Biochemist: The target is the bacterial phosphocarrier protein HPr: MIEREVEIINETGLHTRPGNQFVKLAKTFPCDIIVRRGETEFSAKSLLKLMKVGVSKGDHITIVCDGEKENEAIDALSNFLANLTE

The starting antibody Fv, numbered sequentially along each chain, is: VH: QVQLVQSGAEVKKPGASVKVSCKASGYTFLYYFMHWVRQAPGQGLEWMGYIFPKIEVTKYAQNFQDRVTMTRDTSISTAYMELSRLRSDDTAVYYCARSDAYYRRGGLDYWGQGTTVTVSS VL: DIVMSQSPSSLSASVGDRVTITCKSSQSLLVSSRGKNRLAWYQQKPGKSPKLLIYWASNRASGVPDRFSGSGSGTDFTLTISSLQPEDFATYYCQQGLGPITFGQGTKLEIK

Structure prediction before any mutation:
């Protein structure tokens, strides 16, 4: 199990197209992937949960990856979030 | 030991298309944005767009939205940029460049050698 | 798009001089509670690819000499070369990474 904190910096956060892309990326990995924001936790592979939580610009989230390819997953997801321009 | 090696120079006529390749080595190609930036003779740098190779997510600069396609072949760690309906003012050096990992946000830390595309009658 | 304006467009200086180049953005590039600005500086020599010098407005990239420094926050940024060397003859670009990437128009540095 590995975790990493990421600040959401893109204008739209994970509300629309970036949120769909984030979930699509998460689904490519076999490990469990959890997003934590404060006391709220949800699967990074659930678009419905992501949209209900509403991750916005300025939020600090923790990505938790646990299982096969967890190191690859956390690198890919954190690089994706840190370099978005939308 | 990160390297981005681009395809060779091209001469094209107006109305044609060009496809430039960028082969990556020394890092995990799938997990970093690859950007395309061009530079017309004597001019500054112009961002064209990016691709995230793992899921083939793209974003294009507004000026190129209708003419550029960015793709990749994950089996050979290669990114592609295709520009269609070429005009003489598309004459430029075209660069691929990688976004740094998580902690160097907004920086393009490794660049290809550039591909000269000349568009002339 | 975020517009990046550099000043001056060109300058001449002697070896050993202190040189400053400014970059102004059309909106604030400050994005982190830790005071991080999404601004980078590049050096490009004739016939070569650009080379990253500075990221996050003030952090030197690996292998960049100490004479290069970046400063500023929000909309106003400066690249300083504290003691100009012959190999510093180049064009310098700023770049914002907050939105779709845009570059300043460049500053050509000529050494007398």
């Amino acid at each position: 199990m590995i975790e990493r904190e990421v600040e959401i910096i893109n204008e739209t956060g994970l509300h629309t197209r970036p949120g769909n892309q984030f979930v699509k990326l998460a689904k490519t990995f076999p490990c469990d992937i959890i997003v934590r924001r404060g006391e709220t936790e949800f699967s990074a592979k659930s678009l419905l949960k992501l949209m209900k939580v509403g991750v916005s610009k300025g939020d600090h989230i923790t990505i938790v990856c646990d299982g096969e390819k967890e190191n690859e997953a956390i690198d890919a997801l954190s690089n994706f979030l840190a370099n978005l321009t939308e | 030991q990160v390297q981005l090696v681009q395809s060779g120079a091209e001469v094209k006529k107006p109305g044609a298309s060009v496809k430039v390749s960028c082969k990556a080595s020394g890092y995990t190609f799938l997990y970093y944005f690859m950007h395309w930036v061009r530079q017309a003779p004597g001019q500054g740098l112009e961002w064209m767009g990016y691709i995230f190779p793992k899921i083939e997510v793209t974003k294009y600069a507004q000026n190129f939205q209708d003419r550029v396609t960015m793709t990749r072949d994950t089996s050979i760690s290669t990114a592609y940029m295709e520009l269609s309906r070429l005009r003489s003012d598309d004459t430029a050096v075209y660069y691929c460049a990688r976004s740094d990992a998580y902690y160097r946000r907004g920086g393009l830390d490794y660049w290809g050698q550039g591909t000269t595309v000349t568009v002339s009658s | 798009d975020i517009v990046m304006s550099q000043s001056p467009s060109s300058l001449s200086a002697s070896v050993g001089d202190r040189v400053t180049i400014t970059c102004k953005s059309s909106q604030s590039l400050l994005v982190s509670s830790r005071g991080k600005n999404r601004l980078a500086w590049y050096q490009q020599k004739p016939g070569k690819s650009p080379k990253l010098l500075i990221y996050w407005a003030s952090n030197r990239a690996s292998g960049v000499p100490d004479r290069f420094s970046g400063s500023g926050s929000g909309t106003d940024f400066t690249l300083t070369i504290s003691s100009l060397q012959p190999e510093d003859f180049a064009t310098y670009y700023c770049q914002q990474g907050l939105g779709p990437i845009t570059f300043g128009q460049g500053t050509k540095l000529e050494i007398k």

Structural biologist: Every structure and effect on binding here comes from computation, not experiment.

Biochemist: Is heavy-chain Y31M/light-chain G99E an upgrade or a downgrade?

Structural biologist: A large predicted downgrade. Heavy-chain Tyr31 rests against target Phe29, Glu72 and Ala76, its backbone hydrogen-bonding to Asn79, while light-chain Gly99 grazes target Thr85. The variant has no reliable pose, so either the lost ring or the added charge could be responsible.

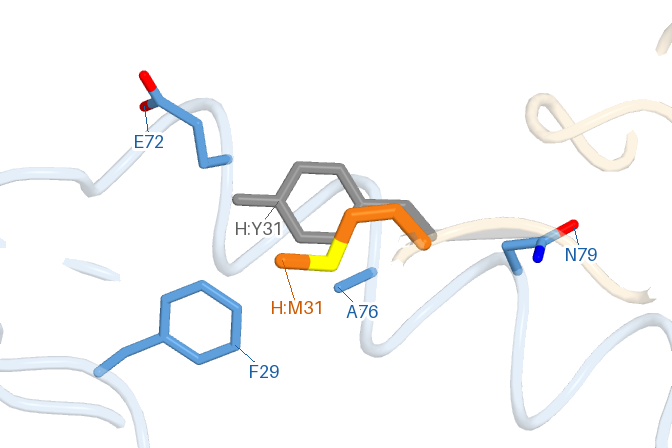
Heavy-chain Y31M, with the old side chain gray, the new one orange, and target Phe29, Glu72, Ala76 and Asn79 blue. The close-ups each come from a single predicted structure, whose polar contacts are dashed; only those that persist from model to model count as bonds in the text.

Biochemist: Would heavy-chain F52N/light-chain G99S hurt the binder's grip?

Structural biologist: Yes, predicted binding weakens sharply, and the antibody cannot be placed with confidence. Heavy-chain Phe52 covers target Leu25 and Phe80, a hydrophobic patch that probably suits a small, polar asparagine poorly, though this step doesn't separate the swaps.

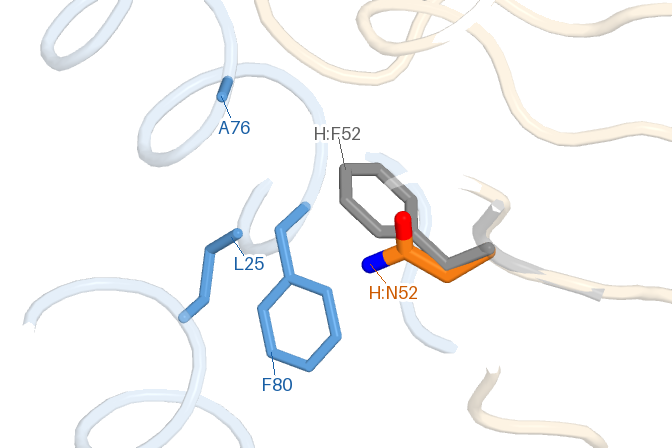
Heavy-chain F52N, overlaid on the earlier pose, with target Leu25, Ala76 and Phe80.

Biochemist: Should heavy-chain Y32D/Y50W be considered a downgrade?

Structural biologist: Yes, a severe one in the prediction, with no dependable pose. Heavy-chain Tyr32 only brushes target Asn79, but heavy-chain Tyr50 lies against target Thr85 and hydrogen-bonds to its side chain and backbone. Tryptophan is bulkier and lacks the hydroxyl, although the new aspartate may also contribute.

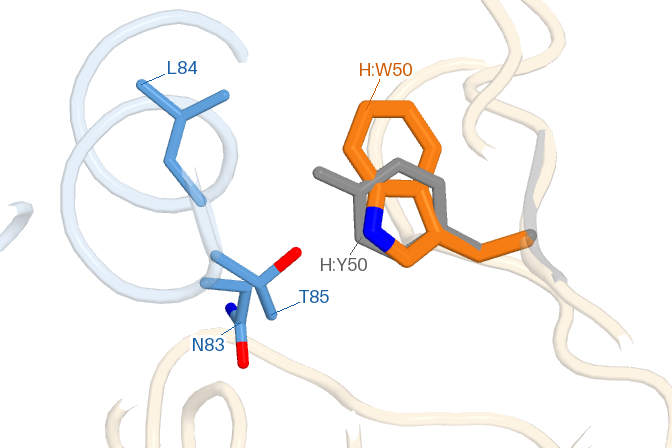
Heavy-chain Y50W, overlaid on the earlier pose, with target Asn83, Leu84 and Thr85.

Biochemist: Does heavy-chain Y50R alone retain, exceed or fall short of the starting design's binding?

Structural biologist: It is predicted to fall far short. No trustworthy pose emerges, but this swap isolates Tyr50. I infer that a flexible, charged arginine cannot reproduce the fit of its ring and hydroxyl against target Thr85.

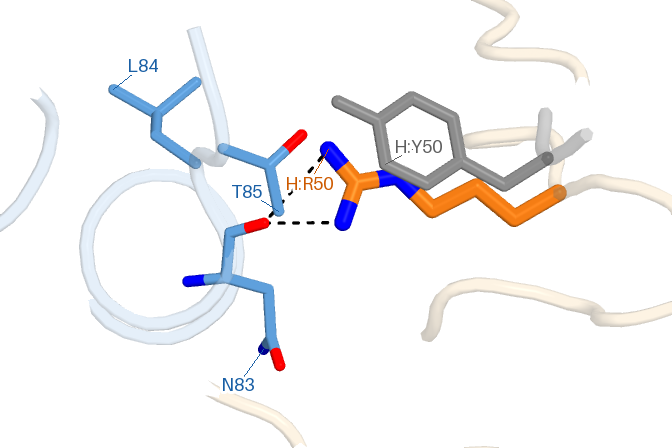
Heavy-chain Y50R with target Asn83, Leu84 and Thr85.

Biochemist: Is heavy-chain F33R/Y50H a move up or down?

Structural biologist: Far down in predicted binding, with the pose again uncertain. Heavy-chain Phe33 sits against target Phe80 and Asn83, so arginine would bring charge to a partly hydrophobic surface. Histidine may also be too short to keep the bonds to target Thr85.

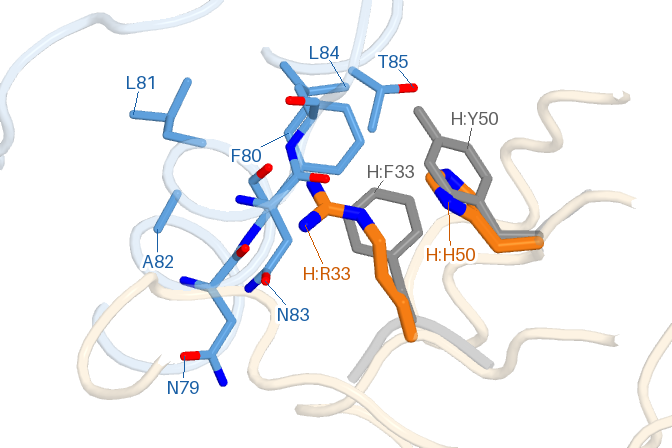
Heavy-chain F33R/Y50H, overlaid on the earlier pose, with target Asn79 through Thr85.

Biochemist: Would heavy-chain A101G/light-chain V31M loosen the grip?

Structural biologist: No, it is expected to tighten it greatly, and this becomes the current lead. Light-chain Val31 touches target Ile9; the longer methionine reaches Glu7 too. Heavy-chain residue 101 makes little contact either way. Elsewhere, heavy-chain Phe33 gains target Leu84, heavy-chain Tyr102 gains packing against target Glu5, and light-chain Ser32 adds a backbone hydrogen bond to target Glu7. Methionine's reach, glycine's flexibility or both could explain it.

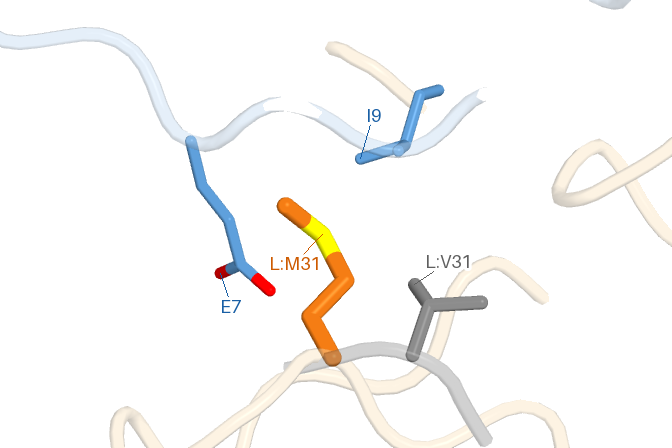
Light-chain V31M with target Glu7 and Ile9.

Biochemist: Should we count heavy-chain Y32T as a downgrade from the current lead?

Structural biologist: Yes, a predicted downgrade. In this lead, Tyr32 leans on target Asn79, which threonine hardly reaches. The backbone of heavy-chain Asp100 also loses its hydrogen bond to target Asn83, so the ring may help support the neighbouring loop.

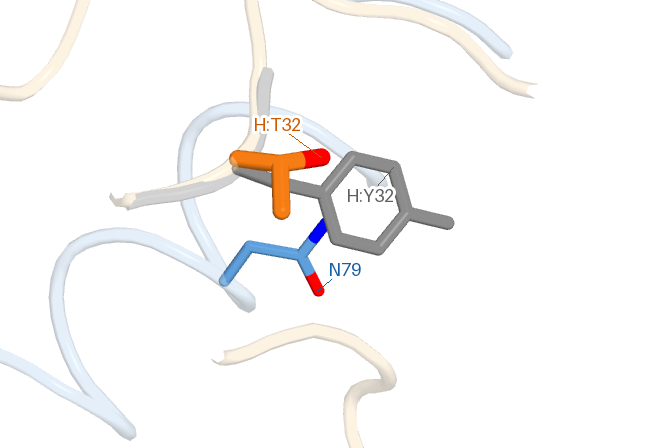
Heavy-chain Y32T with target Asn79.

Biochemist: Does light-chain G99S match, beat or trail the current lead?

Structural biologist: It about matches its predicted binding and isn't kept. Serine, like glycine, only skims target Thr85, though light-chain Pro100 loses its contact there. That tolerance points to heavy-chain F52N as the likelier cause of the earlier paired loss.

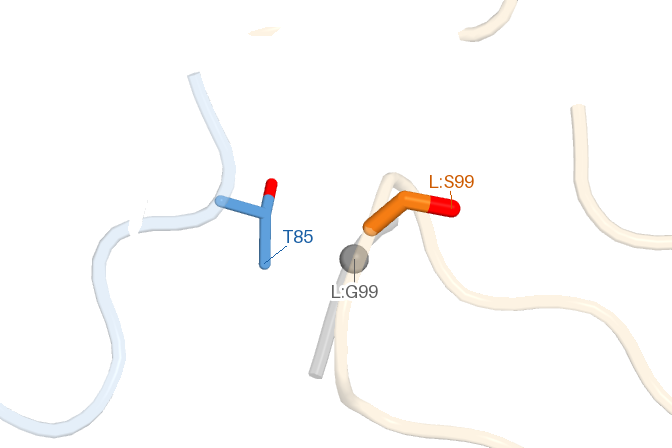
Light-chain G99S with target Thr85.

Biochemist: Is heavy-chain D100N/light-chain S32G an upgrade or a downgrade?

Structural biologist: A computed downgrade. Heavy-chain Asn100 keeps the backbone bond to target Asn83, but light-chain Gly32 gives up serine's hydrogen bonds to target Glu7. Light-chain Met31 and Pro100 also lose packing, while light-chain Arg34 gains a bond to target His60. I suspect the lost serine, whose hydroxyl suits a carboxylate, but neither swap is isolated.

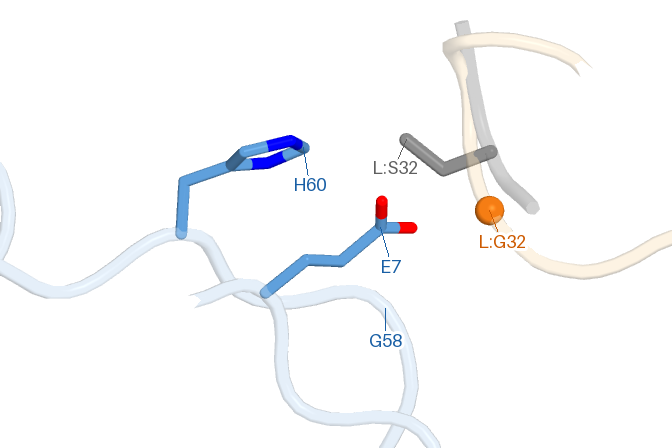
Light-chain S32G with target Glu7, Gly58 and His60.

Biochemist: Would heavy-chain Y102D/Y103K hurt binding?

Structural biologist: Yes, it is predicted to weaken it. Heavy-chain Tyr102 spans target Arg4, Glu5, Val6 and Ser78, with hydrogen bonds to Glu5 and Asn79, while heavy-chain Tyr103 lies against and bonds to target Arg4. Neither replacement holds a lasting contact. Broad rings seem to suit this junction of strand and helix, and new contacts elsewhere, including a salt bridge from light-chain Arg38 to target Glu7, don't compensate.

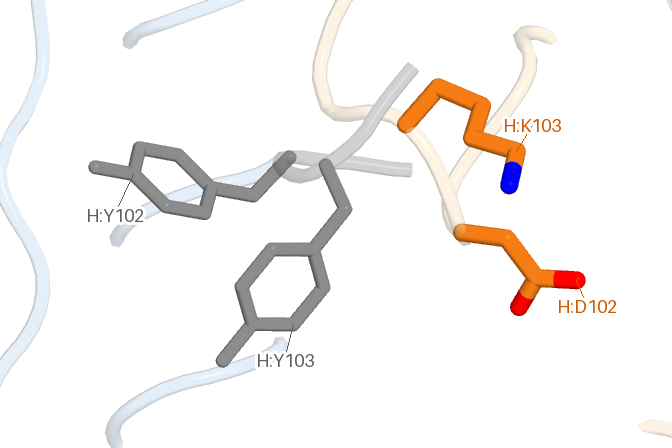
Heavy-chain Y102D/Y103K, with the old binder overlaid on the new pose and no target residue near enough to draw.

Biochemist: Should heavy-chain I55P/light-chain R34K be considered a downgrade?

Structural biologist: Yes, a large one as modelled. Heavy-chain Ile55 fits against Gln21, Lys24 and Leu25 on a target helix; proline keeps only Leu25. Light-chain Arg34 forms a salt bridge with target Glu5 that lysine doesn't maintain, despite its charge. Heavy-chain Tyr31, Tyr50 and Lys54 lose packing too, suggesting a wider disturbance that I can't assign to one swap.

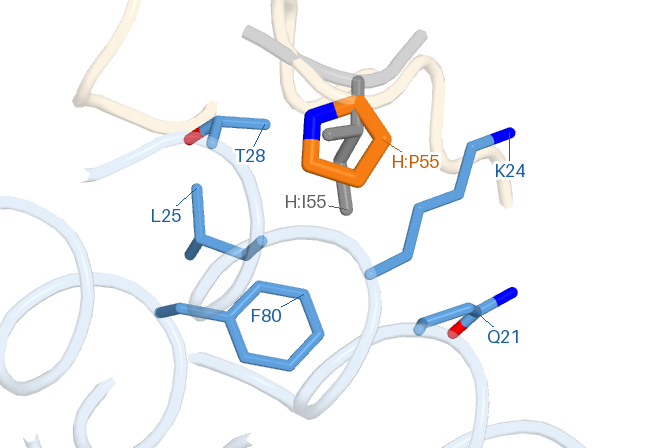
Heavy-chain I55P with target Gln21, Lys24, Leu25, Thr28 and Phe80.

Biochemist: Does light-chain R38A retain, exceed or fall short of the current lead's binding?

Structural biologist: It is predicted to retain it, so the lead stays. Arg38 hydrogen-bonds to target Asn83 and the backbone of Ala82, whereas alanine makes no stable contact, and some packing elsewhere disappears. Perhaps those bonds only just repay the cost of desolvating and immobilising an arginine.

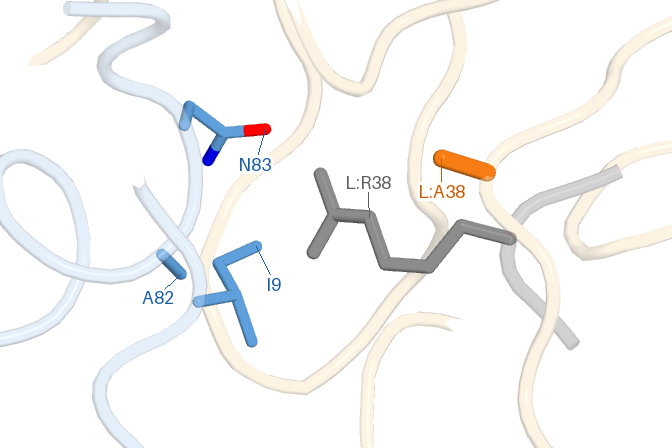
Light-chain R38A with target Ile9, Ala82 and Asn83.

Biochemist: And heavy-chain D100A/light-chain R38A, up or down?

Structural biologist: Neither; a predicted sideways move that isn't kept. The arginine's bonds go again, along with some contacts to target Glu5 and Glu7. Heavy-chain Ala100 still bonds to target Asn83 through its backbone, which may be why the aspartate side chain is dispensable.

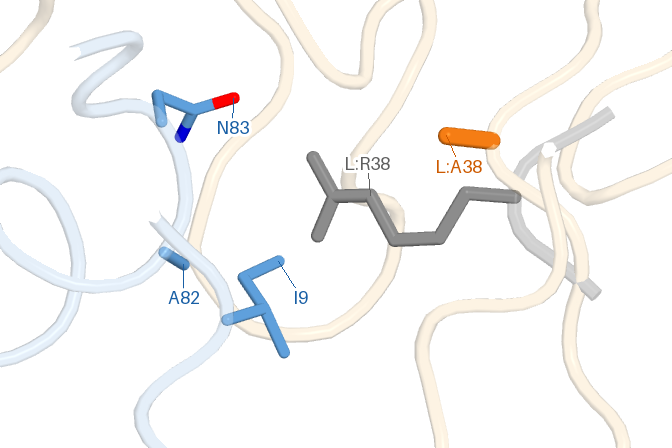
Light-chain R38A in the paired variant, with target Ile9, Ala82 and Asn83.

Biochemist: Would heavy-chain Y32S weaken the grip?

Structural biologist: Yes, modelled binding drops. Serine scarcely meets target Asn79, where tyrosine packs. Heavy-chain Tyr102 and Arg105 also lose packing against target Glu5 and Ala82, respectively. As with threonine, a small hydroxyl-bearing side chain seems no substitute for the ring.

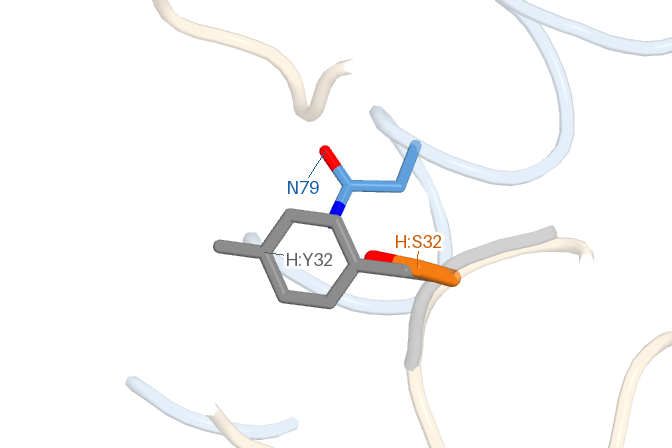
Heavy-chain Y32S with target Asn79.

Biochemist: Does heavy-chain V57I/light-chain R38P count as a downgrade?

Structural biologist: Yes, a steep predicted one. Heavy-chain Ile57 touches target Gln21 as valine does, but heavy-chain Ile55 loses that contact. Light-chain Pro38 drops the arginine's bonds, yet alanine does so harmlessly, so their loss doesn't explain it. Proline may distort its loop, or isoleucine may crowd its neighbour.

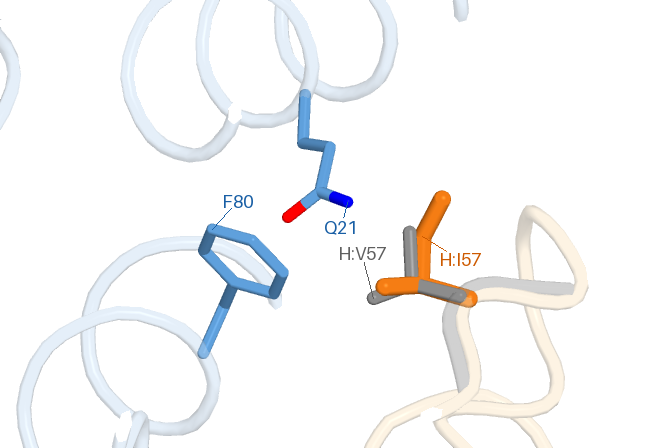
Heavy-chain V57I with target Gln21 and Phe80.

Biochemist: Does light-chain R38M match, exceed or trail the current lead?

Structural biologist: It exceeds it in predicted binding and becomes the current lead. Methionine trades the bonds to target Ala82 and Asn83 for packing against Ile9. Heavy-chain Arg105 also gains contact with target Ile9 and bonds to the backbones of Glu7 and Ala82. Since alanine only breaks even, the benefit plausibly needs a nonpolar side chain long enough to reach Ile9.

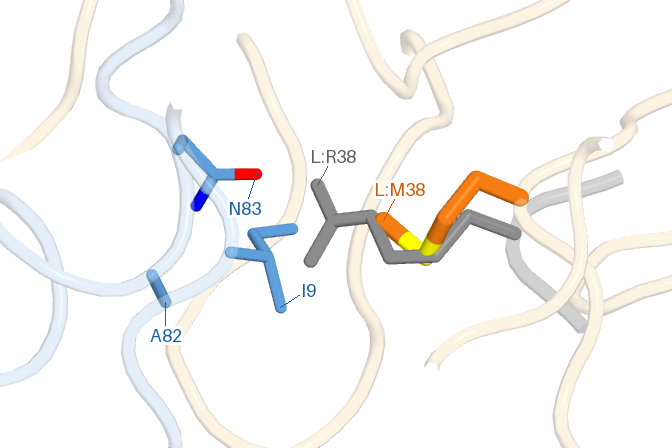
Light-chain R38M with target Ile9, Ala82 and Asn83.

Biochemist: Is heavy-chain D100A/R105S an upgrade or a downgrade?

Structural biologist: A predicted upgrade, and both swaps are kept. Heavy-chain Ala100 preserves the backbone bond to target Asn83. Heavy-chain Ser105 still touches target Ala82 but loses arginine's hydrogen bonds and its Ile9 contact. Light-chain Met38 leaves target Ile9 too, and heavy-chain Tyr50 keeps only its bond to the backbone of target Thr85. These contacts don't explain the gain, and neither swap can be credited alone.

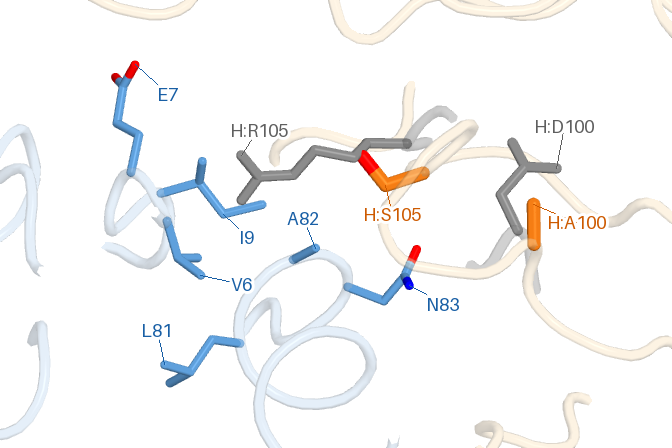
Heavy-chain D100A/R105S with target Val6, Glu7, Ile9, Leu81, Ala82 and Asn83.

Biochemist: Which design comes out best overall?

Structural biologist: The one carrying heavy-chain D100A/A101G/R105S and light-chain V31M/R38M. It has a confidently modelled interface and far better predicted binding than the start: VH: QVQLVQSGAEVKKPGASVKVSCKASGYTFLYYFMHWVRQAPGQGLEWMGYIFPKIEVTKYAQNFQDRVTMTRDTSISTAYMELSRLRSDDTAVYYCARSAGYYRSGGLDYWGQGTTVTVSS VL: DIVMSQSPSSLSASVGDRVTITCKSSQSLLMSSRGKNMLAWYQQKPGKSPKLLIYWASNRASGVPDRFSGSGSGTDFTLTISSLQPEDFATYYCQQGLGPITFGQGTKLEIK

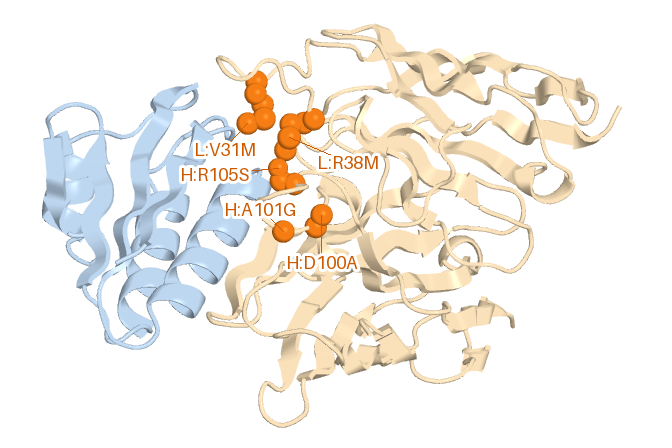
The final complex, with the target pale blue, the binder pale orange and side chains that differ from the start as orange spheres.

Biochemist: So what does this target want from a binder?

Structural biologist: The predictions favor aromatic and hydrophobic side chains against its helices: heavy-chain Tyr31 on target Phe29 and Ala76, heavy-chain Tyr32 on target Asn79, and heavy-chain Phe33, Phe52 and Ile55 across the target's Leu25 and Phe80 patch. Heavy-chain Tyr50 offers a hydroxyl to target Thr85, while heavy-chain Tyr102 and Tyr103 cover the strand around target Arg4. Of these, only Tyr32 and Tyr50 are probed by single swaps.

On the light chain, they favor methionine at 31 and 38, near target Ile9, with Ser32 and Arg34 as polar partners for target Glu7 and Glu5. Small, uncharged residues suit heavy-chain 100, 101 and 105, with 100 bonding through its backbone. They argue against replacing the interface rings with small or charged side chains and, less certainly, against proline at heavy-chain 55 or light-chain 38.